The starting design is a 68-residue minibinder with three helices, and the modelling finds no reliable way to seat it on its target, a bacterial DNA-binding protein of the HU family.

Target sequence: MTQQQLIERLAERTQTTKAEAKRNLEALTAIIAEALQNGERIQLPHLGSFEVQESAPRTGRNPRTGEPLQIAAKKKIRFKAGSELAGNVSKK

Starting binder: SKIEEAFGNIEKLLEEMDTEDVEEFKEDAEEVIEVAEENAEENPFAEILIAIGKEFVKLAEKVLEKNS

Modelled complex:
Amino acid sequence: MTQQQLIERLAERTQTTKAEAKRNLEALTAIIAEALQNGERIQLPHLGSFEVQESAPRTGRNPRTGEPLQIAAKKKIRFKAGSELAGNVSKK
Amino acid sequence: SKIEEAFGNIEKLLEEMDTEDVEEFKEDAEEVIEVAEENAEENPFAEILIAIGKEFVKLAEKVLEKNS
Repeated sequence: MTQQQLIERLAERTQTTKAEAKRNLEALTAIIAEALQNGERIQLPHLGSFEVQESAPRTGRNPRTGEPLQIAAKKKIRFKAGSELAGNVSKK
Repeated sequence: SKIEEAFGNIEKLLEEMDTEDVEEFKEDAEEVIEVAEENAEENPFAEILIAIGKEFVKLAEKVLEKNS
């Protein structure tokens, strides 16, 4: 799907002009990237969330994956589907 | 544009992450894309999430290629 096709579908689905849809898509994408760069969490209702996790030096367990969190402080980005999208169907 | 600048900022953040964490991010994005595609008719914003997720997979692959 091209960016132009996405803009057209977004405009149709949100009942806006293509110019408004393009502006909103650009703003949304920029906000997400800026927030992640600043270590902030972004939660999109019904869609999902983007967050930066900083693991302090500790021995914990990641409840989402079950793996132990290790050792040195690190940044990582997590991207998760919202529970409405992830329903009962989410197996690859 | 602002979109290109935003993805460049995310790429820089990925470059600061360990390879294992970048792979995990890529897998997260792939899972989100799959879920969003399954629900696209019910959720008008799913197409946006699919597009963003696909760009994130590309960025992660680019970073992984540099790191390997």

All structures here are computed rather than measured, as is every verdict on whether an edit strengthens binding, weakens it or leaves it alone. Each mutant is made from the running best, initially the starting design, and compared with it. Edits are always to the binder, and target residues are identified as such.

## Mutant 1: I3N

I3N, in helix 1, leaves computed binding essentially unchanged. A hydrophobic side chain becomes a small polar amide, but neither version docks convincingly, so there are no trustworthy contacts to compare. The edit is set aside.

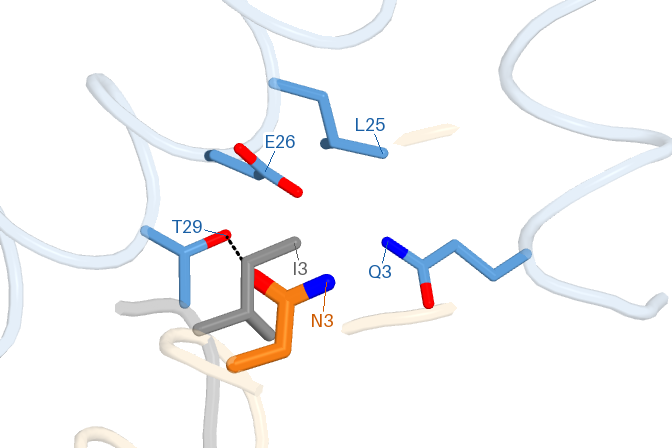
I3N near target Gln3, Leu25, Glu26 and Thr29, with the old side chain gray, the new one orange and target residues blue. Throughout, dashed lines are the polar contacts of just the one model drawn; the description keeps to bonds found in a majority of the models.

## Mutant 2: V32I and L49M

Pairing V32I in helix 2 with L49M in helix 3 makes little difference in silico. Both edits reshape a side chain while keeping it hydrophobic, and the binder's placement stays uncertain. Neither is kept.

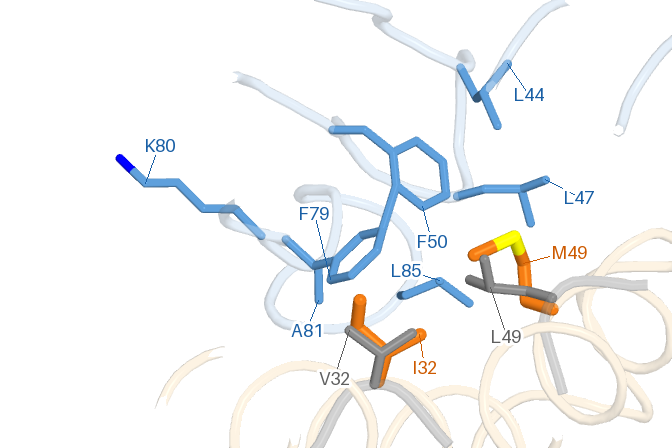
L49M and V32I, with target Leu44, Leu47, Phe50, Phe79 and Ala81.

## Mutant 3: E38A

With E38A in helix 2, the design is predicted to bind about as well as before. Removing this negative charge does not settle the binder on the target, and Glu38 stays.

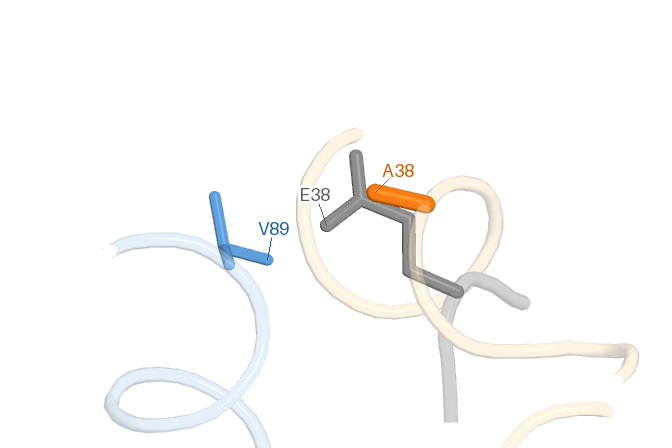
E38A, shown with target Val89.

## Mutant 4: E30D, V32L and I52M

E30D and V32L in helix 2, together with I52M in helix 3, leave computed binding level. These conservative swaps preserve charge or hydrophobicity, and no dependable arrangement emerges. The starting design remains the running best.

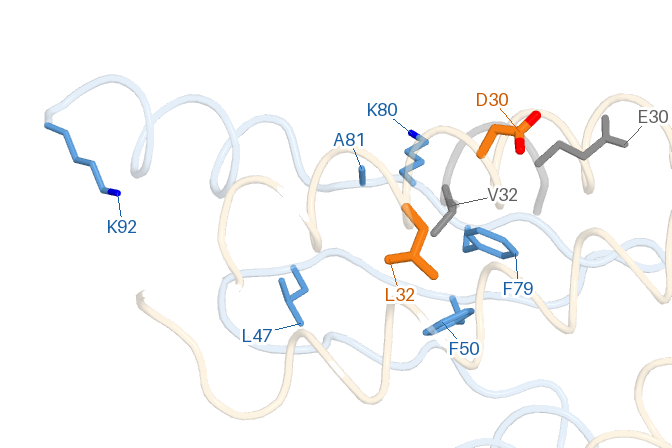
V32L and E30D, with target Leu47, Phe50, Phe79 and Lys92.

## Mutant 5: V32G

V32G in helix 2 outperforms the starting design in silico and becomes the running best. The binder now has a defined position, with Gly32 just grazing target His46, Leu47, Phe79 and Ala81. Glycine usually destabilizes a helix, but having no side chain may let this one approach the target more closely. That would fit the lack of progress in the mutants carrying isoleucine or leucine here.

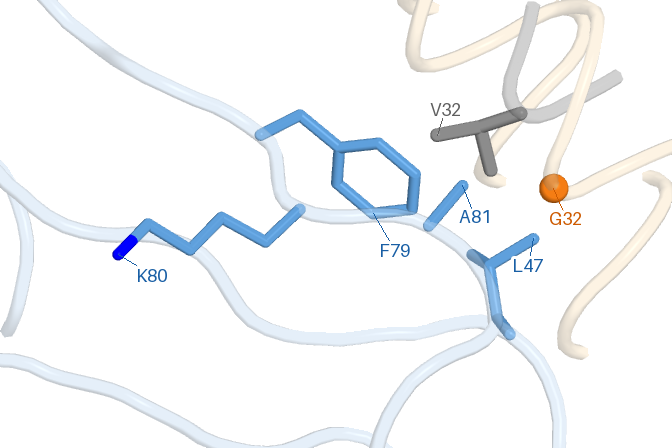
V32G beside target Leu47, Phe79, Lys80 and Ala81.

## Mutant 6: D28E

With D28E in helix 2, computed binding goes up, and the edit is carried forward. Asp28 simply rests against target Phe79. Glu28 keeps that contact, hydrogen-bonds to the same residue's backbone and forms a salt bridge with target Arg78. The charge is unchanged, so the extra methylene's reach is the likely benefit. Elsewhere, binder Phe25 meets target Arg78 and binder Phe56 meets target Ile32, while binder Glu31 leaves target Ala81.

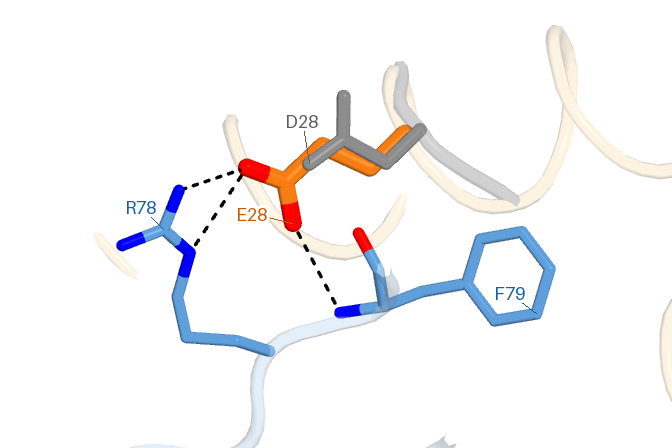
D28E with target Arg78 and Phe79.

## Mutant 7: A6Y and I52E

The mutant combining A6Y in helix 1 and I52E in helix 3 is predicted to bind far worse and is discarded. Beforehand, Ala6 lies against target Thr29, and Ile52 against target Leu28, Thr29 and Ile32. Afterwards the binder cannot be placed reliably. A bulky ring may crowd the first site, or a charge may be costly in the largely nonpolar second, but the pair does not separate these possibilities.

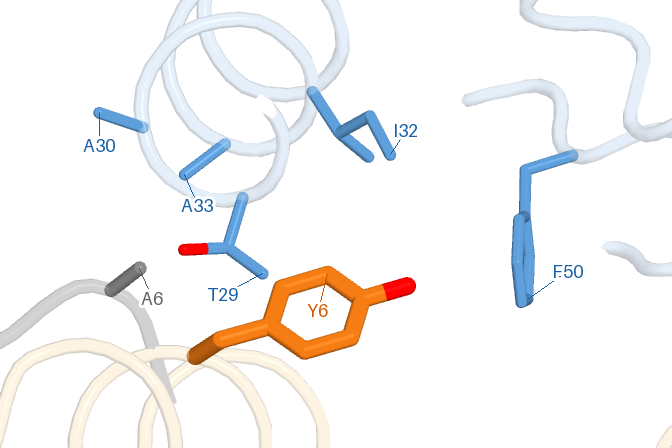
A6Y with target Thr29, Ala30, Ile32 and Ala33.

## Mutant 8: E55R

E55R, a charge reversal in helix 3, sends computed binding down and is not adopted. Glu55 only brushes target Met1, yet with arginine the binder loses its well-defined placement. So faint a contact does not explain the result.

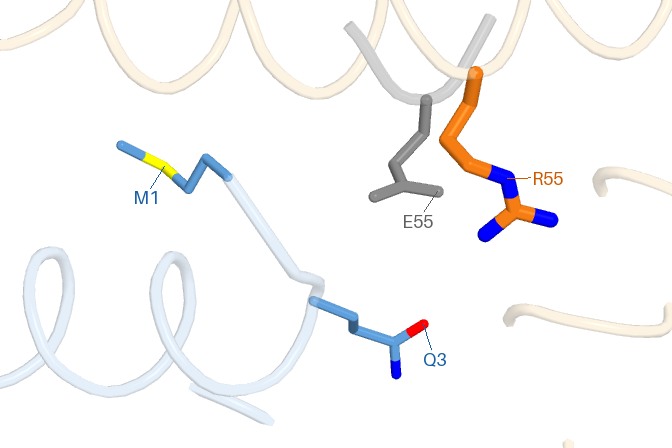
E55R with target Met1 and Gln3.

## Mutant 9: I10F and K54Q

I10F in helix 1 plus K54Q in helix 3 underperforms in silico, and both are dropped. Ile10 touches target Ala33, whereas Phe10 also reaches target Leu36 and Ile77. Lys54 has no consistent partner, and Gln54 only skims target Met1, Gln3 and Leu6. Meanwhile, binder Leu14 and Phe25 lose their respective contacts with target Ile77 and Arg78. The ring may gain ground at its neighbours' expense, though K54Q could also contribute.

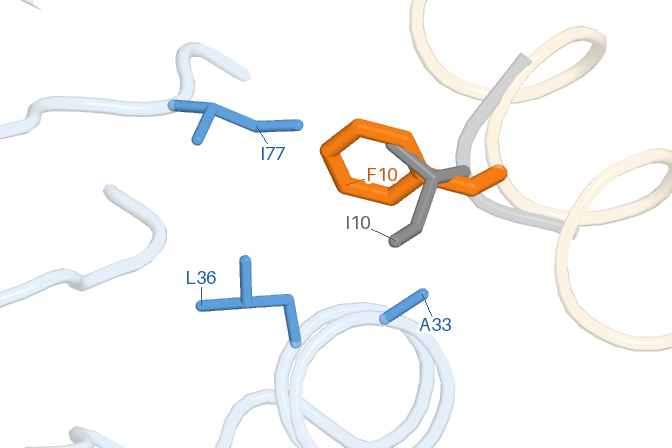
I10F with target Ala33, Leu36 and Ile77, the old binder superimposed on the new pose.

## Mutant 10: L13M, E47L and E55R

L13M in helix 1 joins E47L and E55R in helix 3, and computed binding goes up. All three enter the running best.

Glu47 forms salt bridges with target Arg9 and Arg13, while Leu47 instead nestles against target Leu6, Arg9 and Leu10. Met13 retains leucine's contacts with target Gln37 and Ile77 but not Leu36, and Arg55 has no stable partner. The binder also shifts, with helix 1 giving up contacts at target Gln3, Leu25 and Glu26 for new ones at Ala30, Ala33 and Gln37.

Trading salt bridges for hydrophobic packing plausibly helps, although no edit can be credited alone. E55R, unfavorable by itself, may merely be tolerated in this company.

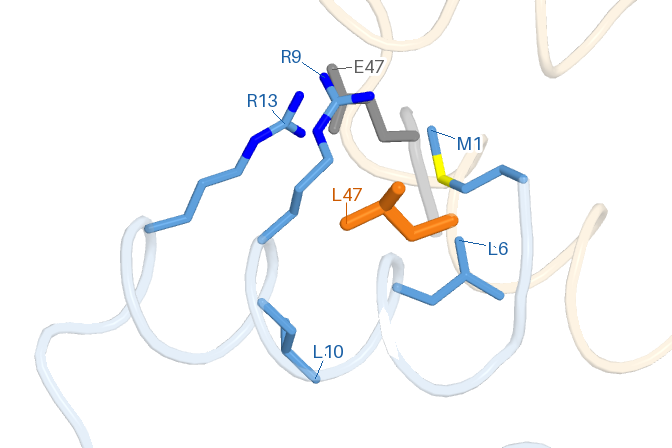
E47L with target Leu6, Arg9, Leu10 and Arg13.

## Mutant 11: N39H

N39H in helix 2 performs on a par with the running best in silico. Histidine's ring makes fuller contact with target Leu47 than asparagine does, but brings no clear predicted benefit, so Asn39 stays.

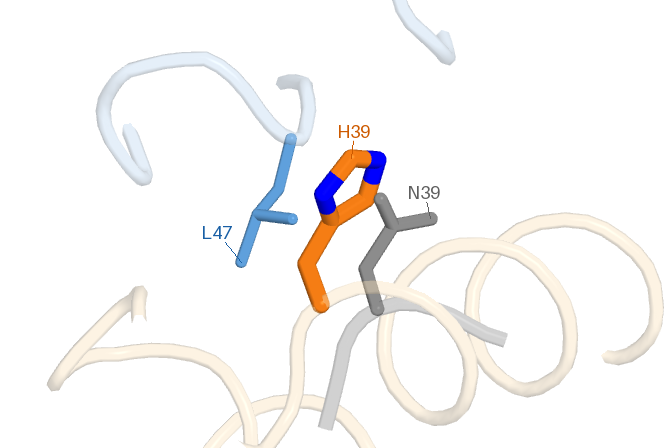
N39H beside target Leu47.

## Mutant 12: I3N and P44V

With I3N in helix 1 and P44V in helix 3, the design is predicted to bind better, and both edits are kept. Ile3 leans on target Glu26 and Ala30. Asn3 holds the alanine contact and hydrogen-bonds to the glutamate's backbone. Val44 lightly touches target Leu10 as well as Arg13, which proline already grazes. Binder Ala6 gains target Ala30, while binder Ile10 loses target Ile77.

I3N is neutral in the starting design, so its hydrogen bond may pay only once the binder is seated. Alternatively, replacing proline may help by relaxing the backbone.

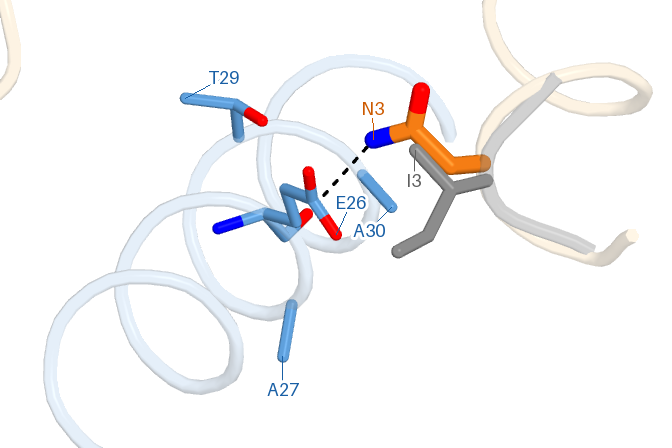
I3N with target Glu26, Ala27, Thr29 and Ala30.

## Mutant 13: F45Y

After F45Y in helix 3, computed binding holds steady. Either ring lies against target Leu44 and Pro45, suggesting that the hydroxyl adds little. Binder Met13 picks up target Lys75 without evident benefit, and the edit is not retained.

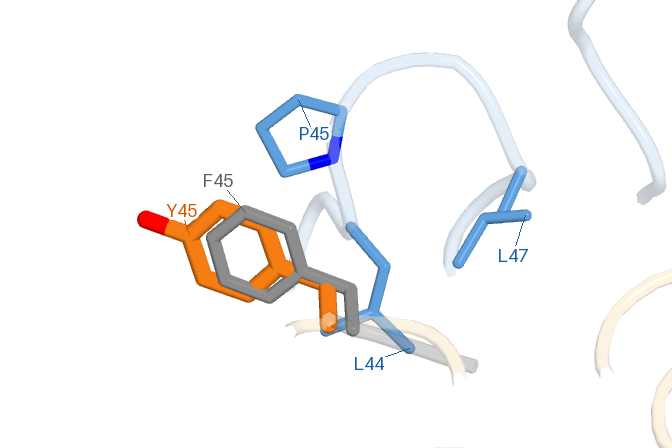
F45Y with target Leu44, Pro45 and Leu47.

## Mutant 14: M13I, N39W and I52Q

M13I, N39W and I52Q, one in each helix, together underperform in silico and are rejected. Ile13 adds target Lys75 and Ile77 to the Gln37 contact, and Trp39 stays on target Leu47. Gln52 keeps isoleucine's contacts with target Thr29, Ile32 and Phe50, adding a hydrogen bond to the threonine's backbone.

A polar group in this greasy patch may cost more than that bond repays, consistent with the mutant containing I52E. Neither mutant isolates position 52, however, and here binder Phe25 also loses target Phe50, while binder Asn43 loses target Pro45 and Leu47.

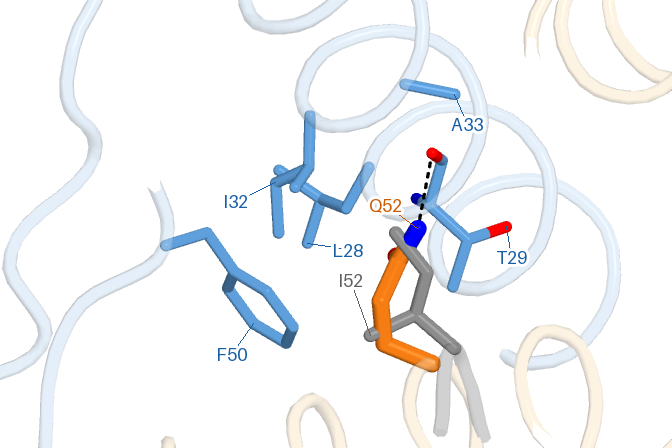
I52Q with target Leu28, Thr29, Ile32 and Phe50.

## Mutant 15: M17S, E41Q and L49F

Combining M17S in the first loop, E41Q in helix 2 and L49F in helix 3 drives computed binding sharply down, so none is kept. Ser17 exchanges methionine's packing against target Lys76 and Ile77 for a hydrogen bond to the target Lys75 backbone. Position 41 goes from skimming target Arg9 and Arg13 to a backbone hydrogen bond with the latter. Phe49 adds target Gly48 to leucine's partners, target Leu44, Leu47, Phe50 and Phe79.

Binder Ala6, Phe25 and Asn39 lose contacts, though others appear. Crowding by the ring, lost methionine packing and a lost charge near the arginines are all possible causes.

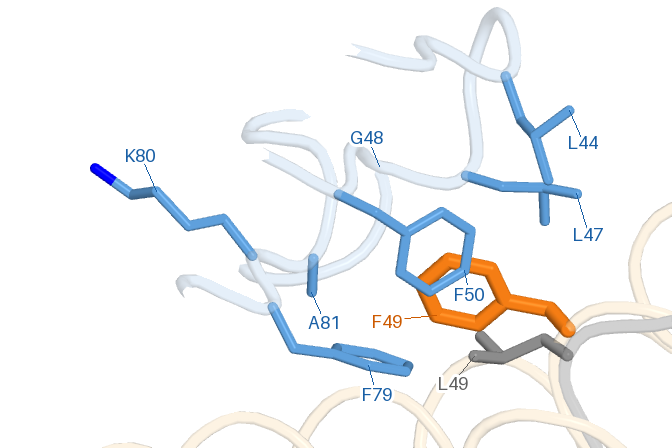
L49F with target Leu44, Leu47, Gly48, Phe50 and Phe79.

## Mutant 16: E34K, V35I and N43S

E34K and V35I in helix 2, with N43S in the following loop, give a mutant that outperforms the running best in silico and replaces it. Val35 scarcely reaches target Leu47, whereas the larger Ile35 sits against target Ala81. Ser43 gives up asparagine's hydrogen bond to the target Pro45 backbone and only brushes target Arg13 and Leu47. Position 34 has no lasting target contact in either form. The isoleucine's packing may help, but the contacts do not establish which edit matters.

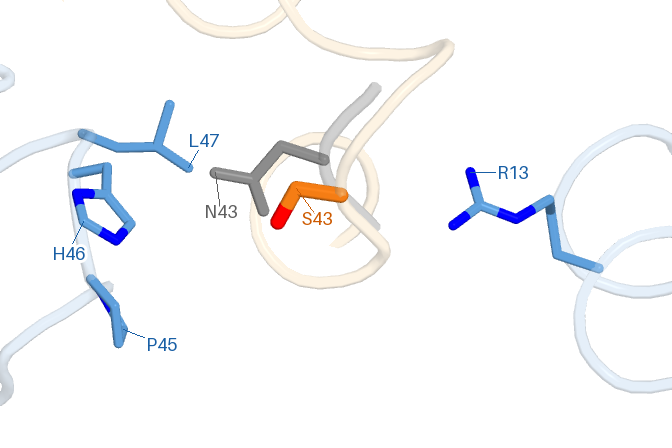
N43S with target Arg13, Pro45, His46 and Leu47.

## Mutant 17: M17Q, L47F and I48R

With M17Q in the first loop and L47F and I48R in helix 3, the design is predicted to bind much worse, and all three are abandoned. Gln17 keeps target Lys76, adds Lys75 and hydrogen-bonds to the target Ile77 backbone. Binder Phe47 loses leucine's contact with target Leu10. Ile48 rests on target Leu28, while Arg48 also extends to target Leu10 and Leu25 and hydrogen-bonds to target Asn24.

Placing a charge among leucines is a plausible penalty, though it is not tested alone. Helix 1 also loses contacts at Asn3, Ala6 and Phe7.

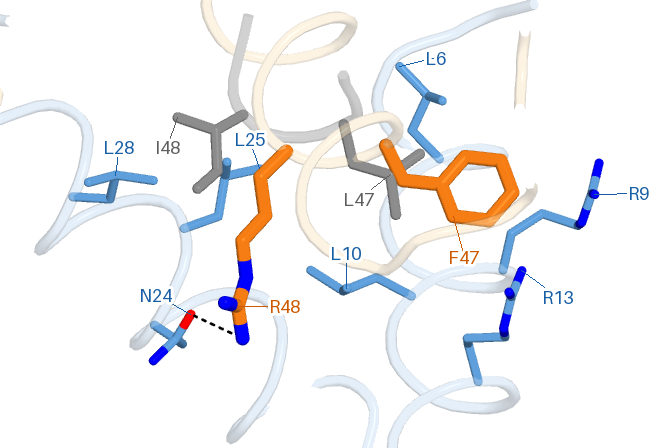
L47F and I48R with target Leu6, Arg9, Leu10, Asn24, Leu25 and Leu28.

## Mutant 18: K2R

K2R in helix 1 has no appreciable effect on computed binding and is left out. Lys2 hardly touches target Ala30 and Glu34, while Arg2 forms a salt bridge with that glutamate. Near the chain's end, water and flexibility may offset what the ion pair offers.

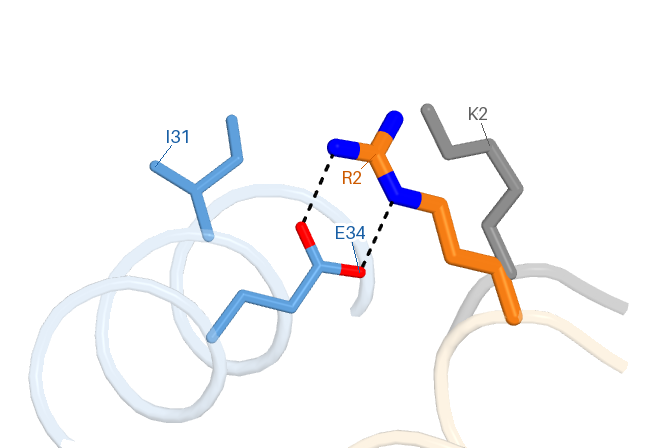
K2R with target Ile31 and Glu34.

## Mutant 19: I10F

I10F alone, in helix 1, underperforms by a wide margin in silico, so Ile10 stays. The ring keeps isoleucine's contacts with target Ala33 and Ile77 and adds target Leu36. However, binder Asn3 loses its hydrogen bonds to target Glu26 and Thr29, and binder Phe7 moves from target Ala33 to Ala30. Despite new packing by binder Ile35 and Ile52, the extra bulk appears to disturb the surrounding fit, as it may in mutant 9.

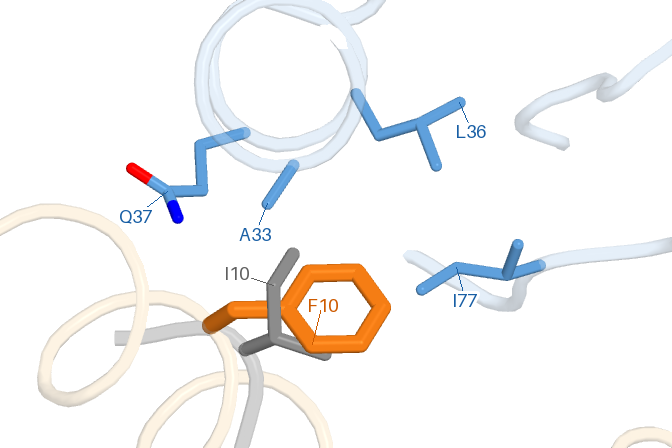
I10F with target Ala33, Leu36, Gln37 and Ile77.

## The design and its interface

The overall best is mutant 16, which is predicted to bind far better than the starting design and has a confidently modelled interface. It carries I3N, L13M, D28E, V32G, E34K, V35I, N43S, P44V, E47L and E55R.

Final binder: SKNEEAFGNIEKMLEEMDTEDVEEFKEEAEEGIKIAEENAEESVFALILIAIGKRFVKLAEKVLEKNS

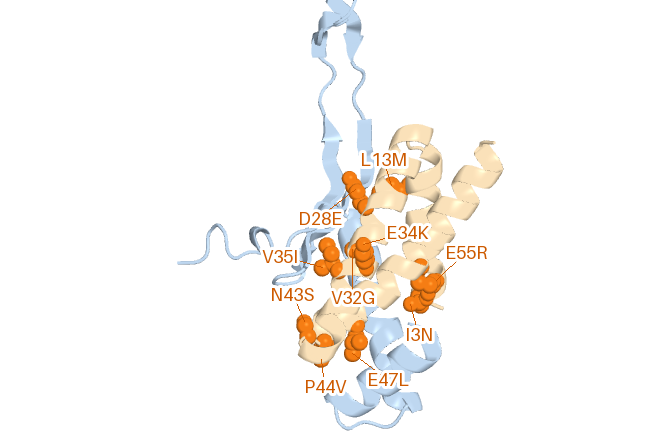
The whole final complex, with the target pale blue, the binder pale orange and side chains that differ from the start as orange spheres.

The predictions favor a hydrophobic face on helix 3. Binder Leu47 covers target Leu6, Arg9 and Leu10, and binder Ile48 meets target Leu28. Binder Leu49 fits among target Leu44, Leu47, Phe50 and Phe79, while binder Ile52 and Phe56 extend that surface across target Thr29, Ile32, Leu36 and Phe50.

On helix 2, they favor glycine at position 32 and a glutamate at 28, long enough to reach target Arg78 and the target Phe79 backbone. These are the gains traceable to single edits. Binder Phe25 supplies aromatic packing nearby, and the acidic binder residues Asp18, Asp21, Glu24 and Glu41 pair with target Lys74, Lys76, Arg78 and Arg9, respectively.

On helix 1, the favored design places compact Ala6 and aliphatic Ile10 against target Ala30 and Ala33. Polar amides flank them, with Asn3 hydrogen-bonding to target Glu26 and Thr29, and Asn9 to target Gln37.

The clearest thing to avoid is phenylalanine at binder position 10. Combined edits argue more tentatively against polar or charged side chains at 48 and 52, aromatic rings at 6, 47 and 49, and polar replacements for Met17. Added contacts alone often bring no predicted gain: the predictions favor side chains that match the local chemistry and leave their neighbours' fit intact.